# A nanobody against a bacterial DUF1579 domain-containing protein

Here is the target: MTGDVMGKPVVYDMLAGPTLAGAFTEIHMIDAKQPPEYEARVFIGYDDESDSIIAHWMDSFGARYSIPHGTGTLTADTIRFVVPYADGPFRDTLIYDEKGGAWQFVIEASQGDGSWKHFARYSVQPTDGRR

And the starting nanobody, numbered sequentially rather than by an antibody scheme: QVQLVESGGGSVQAGGSLRLSCAASGKLLGISYFGWFRQAPGKEREGVAALNDFYDRTYYADSVKGRFTVSLDNAKNTVYLQMNSLKPEDTALYYCAAARVGLGAKLRPEKYDYWGQGTQVTVSA

The two are predicted to dock like this:
Amino acid sequence: MTGDVMGKPVVYDMLAGPTLAGAFTEIHMIDAKQPPEYEARVFIGYDDESDSIIAHWMDSFGARYSIPHGTGTLTADTIRFVVPYADGPFRDTLIYDEKGGAWQFVIEASQGDGSWKHFARYSVQPTDGRR
Amino acid sequence: QVQLVESGGGSVQAGGSLRLSCAASGKLLGISYFGWFRQAPGKEREGVAALNDFYDRTYYADSVKGRFTVSLDNAKNTVYLQMNSLKPEDTALYYCAAARVGLGAKLRPEKYDYWGQGTQVTVSA
Repeated sequence: MTGDVMGKPVVYDMLAGPTLAGAFTEIHMIDAKQPPEYEARVFIGYDDESDSIIAHWMDSFGARYSIPHGTGTLTADTIRFVVPYADGPFRDTLIYDEKGGAWQFVIEASQGDGSWKHFARYSVQPTDGRR
Repeated sequence: QVQLVESGGGSVQAGGSLRLSCAASGKLLGISYFGWFRQAPGKEREGVAALNDFYDRTYYADSVKGRFTVSLDNAKNTVYLQMNSLKPEDTALYYCAAARVGLGAKLRPEKYDYWGQGTQVTVSA
């Protein structure tokens, strides 16, 4: 799996699957370098009463960066959530590209004027066909 | 695991200049804040100057505005603090620090995760 963070190339191993008795989908990202330079676990749940995605981002920078959680929406091929960080909101978009058979994971930062600045992008290929 | 190593400290007379350097190495991806902090004997550590490389923003304590400049050389992963018109009040142990984007670190030392060992700056009257 390849992509970039702030324009610098990265290669991550990425797995997604149900966790916590199916209450969440976990996305596990780990840098393919040895030793790894970055690792994240993102827990995505859906609340059917509010029709909302709730996302928790936990990564190797430390626990203080796991607050606040993200909220967002699910459509047929797209999961999108916003994490309202103190420096400005980040928007995370997971889009399935059926033509390429791959997920695109796009992370953008709000500039405060309604526009969004690129932060990161990953192209995710399924390893066993599971989604 | 981010390592920060400061250099360039020393003694100088009031009115003089120094440039501090902070060489950053290790796992830098996602780090966007670099800050300079100082601590004088008997005082709490205070923010001096910082930058956020992702948002292209700089921050300065009021006491150093117009005298100090923070900058980053991305090719060398080195952060600089240019200190001009130094005063005896600037005497302190100066620390370099780094943090990920997100928490609004700015000049708040409690928001920084990685710290250097410090370099002494002494300004004599």

Every structure and every change in binding you will meet is predicted, not measured.

## CDR3 and its neighbours

We begin with asparagine in place of the binder's Gly102 and Gly104, and leucine in place of Asp113. Together they leave its predicted hold looser. The glycine backbones hydrogen-bond to the target's Asp87, Gly102 also to Ala86, while Asp113 forms a salt bridge with the target's Arg64. Leucine cannot keep that bridge, but the variant's placement is too uncertain to assign blame.

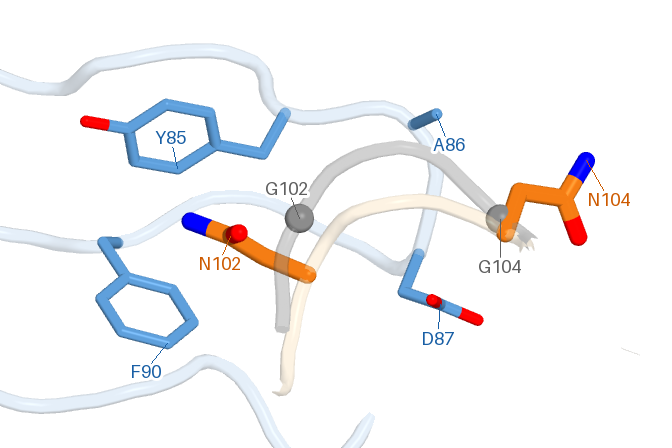
Asparagine in place of Gly102 and Gly104 near the target's Ala86 and Asp87, with old side chains gray, new ones orange and target residues blue. Throughout, dashed lines are the polar contacts of just the one model drawn; a bond that most other predictions lack is treated as absent in the text.

Assuming the binder acquires isoleucine in place of Val101, the complex is predicted to be more stable. Valine lies against the target's Phe90 and Phe119; isoleucine meets Phe90 and Asp87, and the binder's Leu103 gains a backbone hydrogen bond to Asp87. The extra carbon may seat the loop better. We keep it.

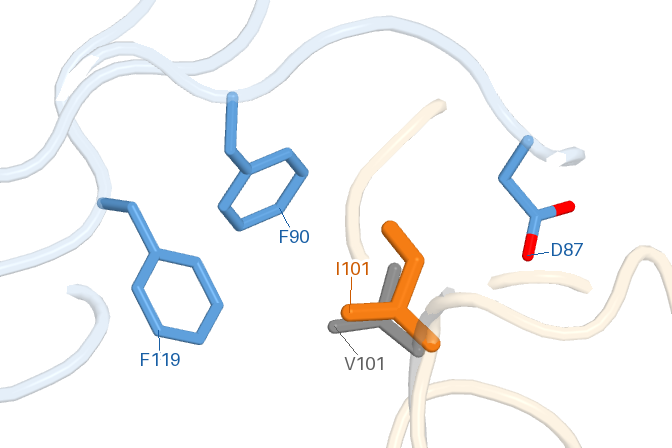
Isoleucine in place of Val101, with the target's Asp87, Phe90 and Phe119.

Now take tryptophan in place of Phe54, asparagine in place of Leu103 and methionine in place of Asp113. Here's the takeaway: predicted binding deteriorates sharply. Phe54, in CDR2, nestles among the target's Met6, Ala109, Lys117, His118 and Phe119, and Leu103 rests on its Arg64 and Tyr65. Crowding, lost hydrophobic contact or the missing salt bridge could each matter; no reliable complex emerges to tell us.

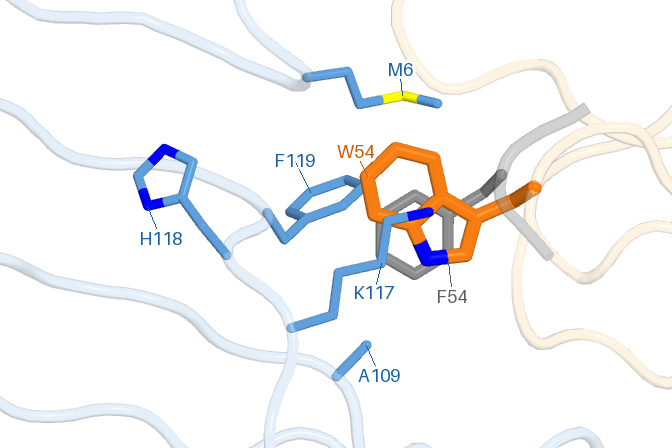
Tryptophan in place of Phe54, with the target's Met6, Ala109, Lys117, His118 and Phe119.

A note on arginine in place of Gly102: predicted binding goes up. The backbone bonds survive, and the new side chain reaches the target's Phe61, Tyr65 and Tyr85, taking over a salt bridge to Asp59 from the binder's Arg100. Arginine's long stem and flat, charged tip plausibly suit an acid surrounded by rings. The binder's Leu29 and Ile31 lose contacts, but this becomes the best design so far.

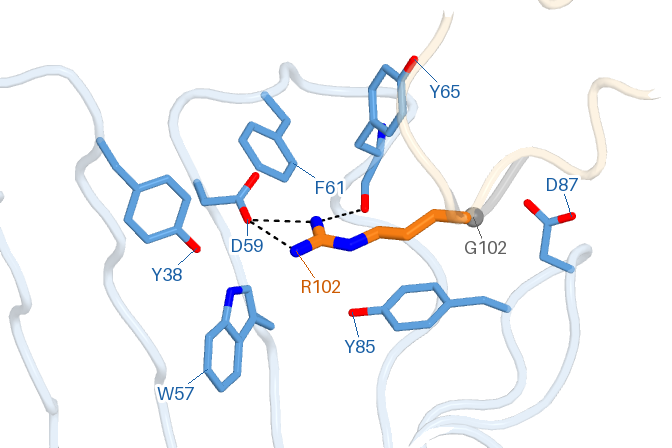
Arginine in place of Gly102, with the target's Asp59, Phe61, Tyr65 and Tyr85.

With tyrosine in place of Arg100, the binder is expected to bind about as tightly. Either residue leans on the target's Phe61 and Tyr65 and bonds to Tyr65 through its backbone. With Arg102 serving Asp59, the charge here seems dispensable. Arg100 stays for now.

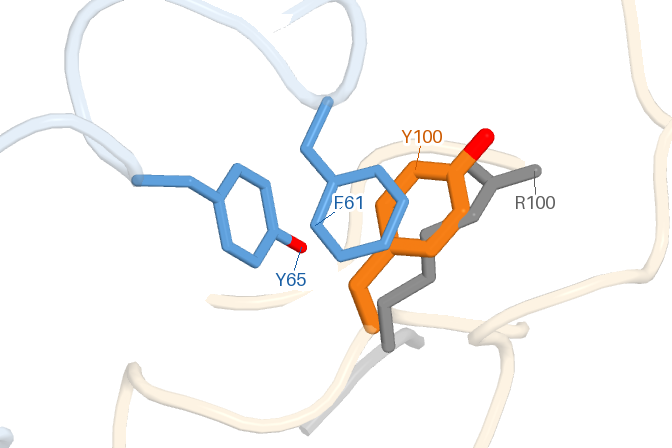
Tyrosine in place of Arg100, with the target's Phe61 and Tyr65.

After proline in place of Leu103, aspartate in place of Glu110 and asparagine in place of Tyr112, the binder is predicted to bind far more loosely. The Leu103 backbone bonds to the target's Asp87, the Glu110 backbone bonds to its Arg64, and Tyr112 only grazes Arg64. Proline has no amide hydrogen to donate, which makes it a suspect, but it is not tested alone and the new arrangement is unresolved.

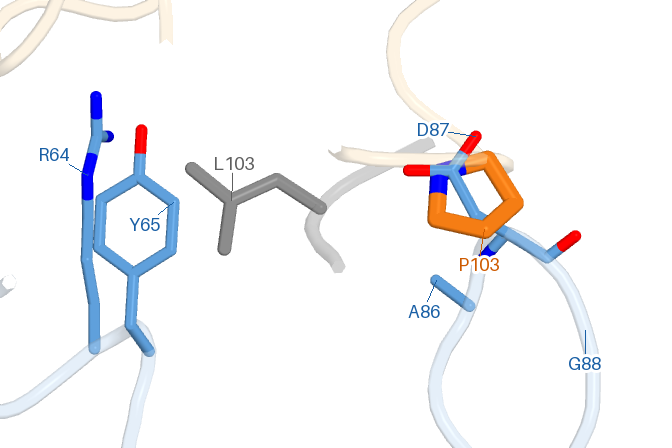
Proline in place of Leu103, laid onto the earlier design's pose, near the target's Arg64, Tyr65 and Asp87.

## Across the three loops

The next step brings histidine in place of Gly30, phenylalanine in place of Tyr55 and tyrosine in place of Arg100. It leaves the predicted hold tighter than in the best design so far. Where glycine hardly reaches the target, histidine meets the rings of Tyr38 and Phe61. Phe55 gives up a hydrogen bond to the target's Ser110 backbone, keeps Ala109 and adds Gln111, while the binder's Asp56 gains a salt bridge to Lys117. Tyr100 made little difference alone, hinting that the other substitutions matter more. All three go forward.

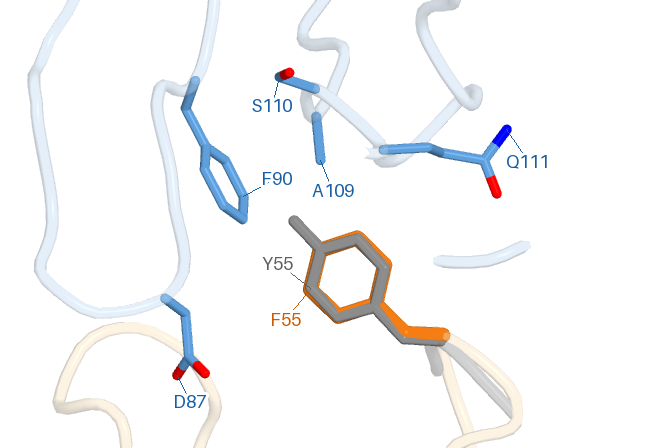
Phenylalanine in place of Tyr55, with the target's Ala109, Ser110 and Gln111.

If the binder acquires serine in place of Arg57, the modelled complex is about as stable as before. Arginine hydrogen-bonds to the backbone of the target's Gln111, whereas serine makes no lasting contact. That bond apparently adds little. We stay with arginine.

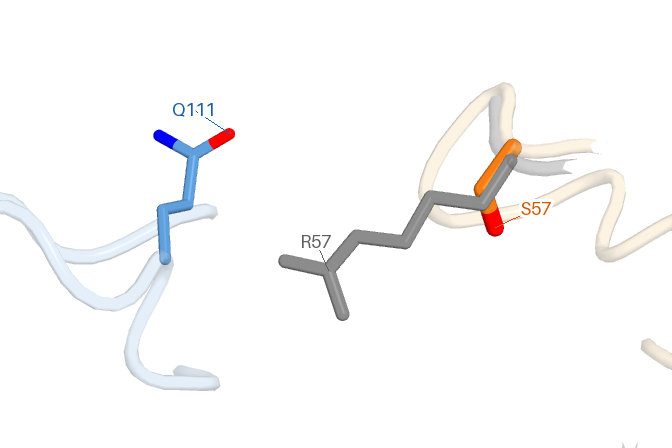
Serine in place of Arg57, with the target's Gln111.

Here's the takeaway for tyrosine in place of Gly104: predicted binding deteriorates severely. Glycine's backbone bonds to the target's Asp87, and with tyrosine the binder finds no convincing position. Perhaps the loop needs glycine's small size or its unusual backbone angles.

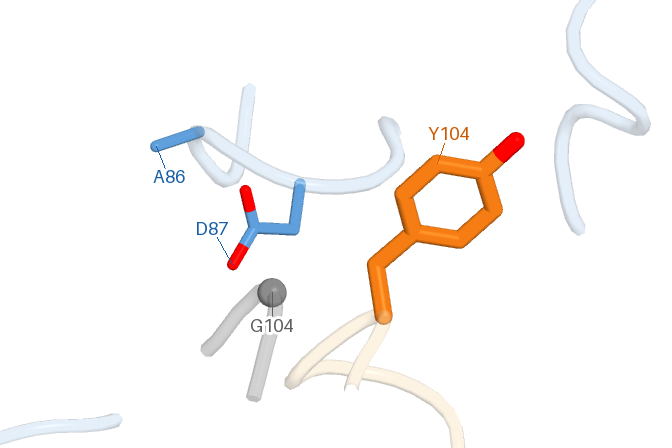
Tyrosine in place of Gly104, with the target's Ala86 and Asp87.

A note on valine in place of Ser32, lysine in place of Arg108 and arginine in place of Glu110: predicted binding goes up. Serine only brushes the target's Met6, while valine settles against it, a natural hydrophobic pairing. Position 108 has no stable contact either way, and position 110 keeps its backbone bond to the target's Arg64. Valine offers the visible explanation, though nothing isolates it. We carry all three forward.

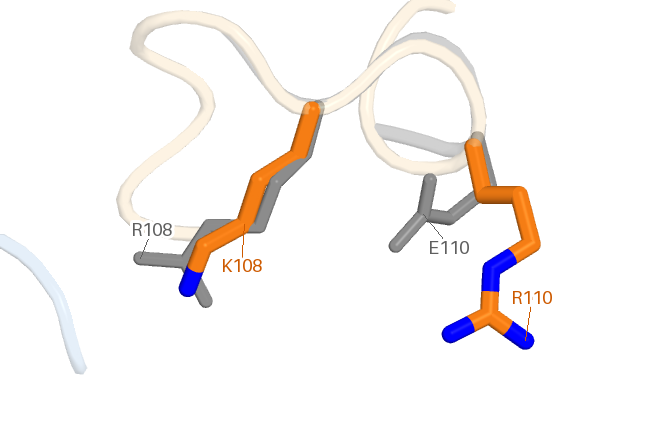
Arginine in place of Glu110 and lysine in place of Arg108, with no target residue close enough to draw.

## The target's Phe61, Tyr65 and Asp87

With histidine in place of Arg57, tryptophan in place of Tyr100 and arginine in place of Gly104, the binder is expected to bind much less tightly. No dependable complex is found, so we have only the old contacts, with the target's Gln111, Phe61, Tyr65 and Asp87. Replacing Gly104 was costly alone and may be so again; we cannot judge the tryptophan separately.

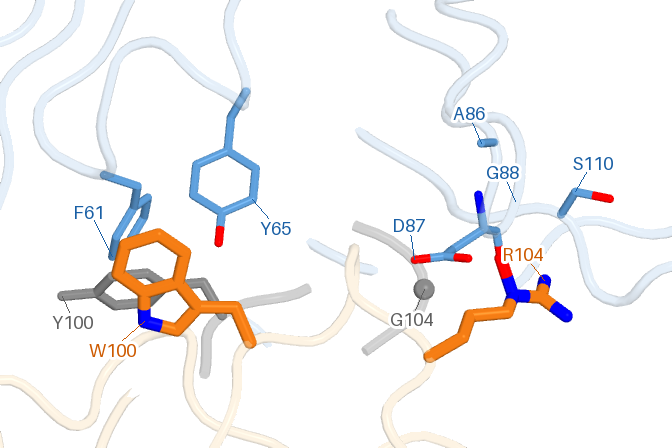
Tryptophan in place of Tyr100 and arginine in place of Gly104, with the target's Phe61, Tyr65, Ala86 and Asp87.

After glutamate in place of Tyr100, the binder is predicted to bind more loosely. Glutamate still touches the target's Phe61 and Tyr65, but the backbone bond to Tyr65 goes, as do the binder's Asp56 salt bridge and the contact between Arg102 and Phe61. A negative charge is probably unwelcome beside these rings and near the target's Asp59.

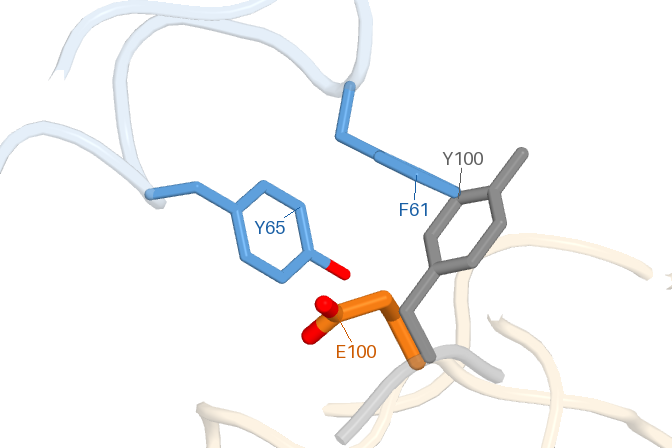
Glutamate in place of Tyr100, with the target's Phe61 and Tyr65.

Consider isoleucine in place of Leu29, glycine in place of Val32 and tyrosine in place of Arg102. These leave the predicted hold far looser. Leu29 rests on the target's Lys8, glycine has no side chain to offer Met6, and tyrosine cannot form a salt bridge with Asp59. That last loss may dominate, but with no trustworthy placement we are guessing.

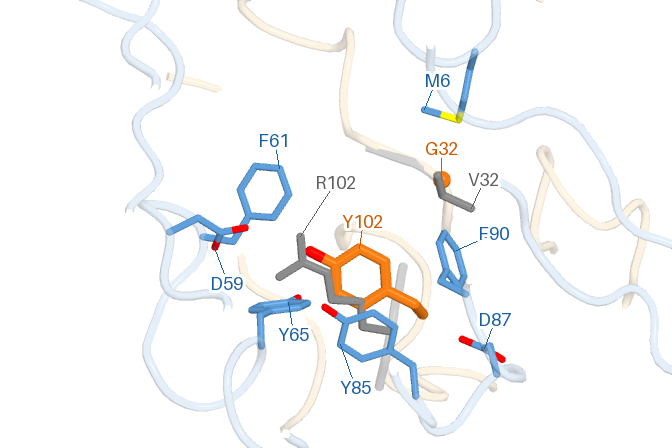
Tyrosine in place of Arg102 and glycine in place of Val32, with the target's Met6, Asp59, Phe61, Tyr65 and Tyr85.

Assuming the binder acquires proline in place of Arg102, phenylalanine in place of Leu103 and histidine in place of Arg110, the predicted complex is much less stable. Proline touches the target's Tyr85 and Phe90 but loses Asp59, Phe61, Tyr65 and the backbone bond to Ala86. Phe103 trades the target's Arg64 for Tyr85, and His110 drops the bond to Arg64. The damage is probably shared, with much of it at position 102.

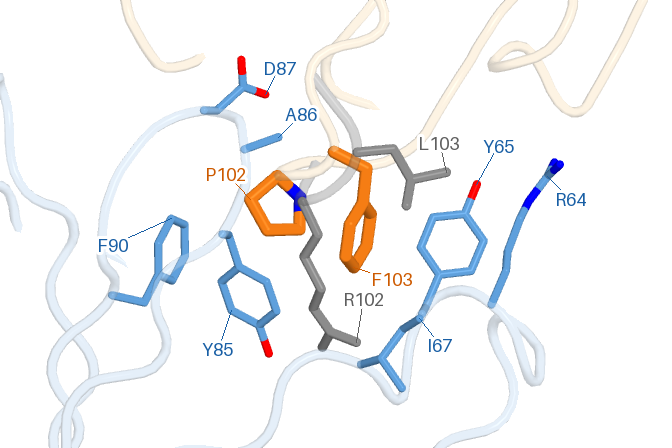
Proline in place of Arg102 and phenylalanine in place of Leu103, with the target's Arg64, Tyr65, Tyr85 and Phe90.

Here's the takeaway for methionine in place of Tyr100: predicted binding holds about steady. Methionine keeps the contacts with the target's Phe61 and Tyr65, backbone bond included, so a ring seems unnecessary here. Tyrosine stays.

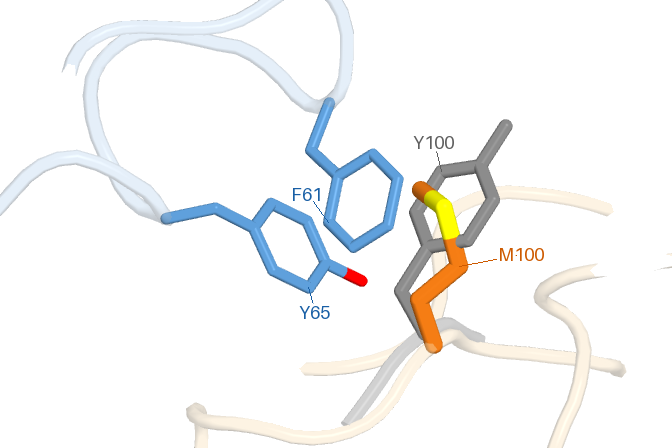
Methionine in place of Tyr100, with the target's Phe61 and Tyr65.

## What the target wants

The best design overall carries His30, Val32, Phe55, Tyr100, Ile101, Arg102, Lys108 and Arg110. It is predicted to bind far better than the starting nanobody, with a confidently modelled interface.

Here is its sequence: QVQLVESGGGSVQAGGSLRLSCAASGKLLHIVYFGWFRQAPGKEREGVAALNDFFDRTYYADSVKGRFTVSLDNAKNTVYLQMNSLKPEDTALYYCAAAYIRLGAKLKPRKYDYWGQGTQVTVSA

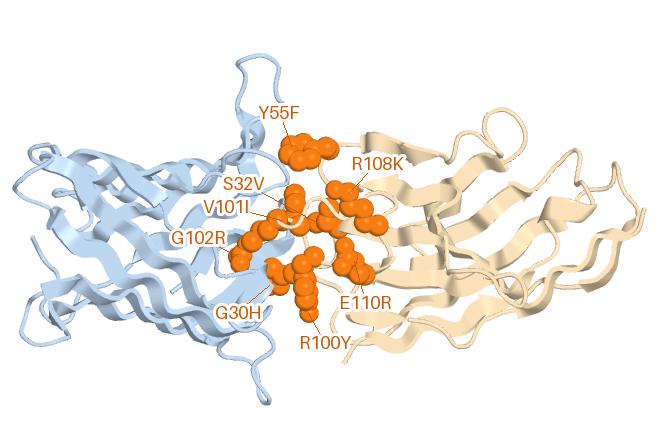
The whole final complex, with the target pale blue, the binder pale orange and side chains that differ from the start as orange spheres.

The predictions favor a CDR3 whose backbone bonds to the target's Ala86 and Asp87, with isoleucine at 101 against Phe90, arginine at 102 reaching Asp59 among the rings, and glycine at 104. Position 100 accepts tyrosine, methionine or arginine against the target's Phe61 and Tyr65.

Around that core, with support only from combined substitutions, they favor the binder's Leu103 and Asp113 beside the target's Arg64, histidine at 30 against Tyr38 and Phe61, valine at 32 against Met6, and phenylalanines at 54 and 55 around Ala109. The binder's Arg57 appears optional.

They argue against glutamate at 100 and bulk at 104 and, less directly, against giving up Arg102 or putting proline at 102 or 103.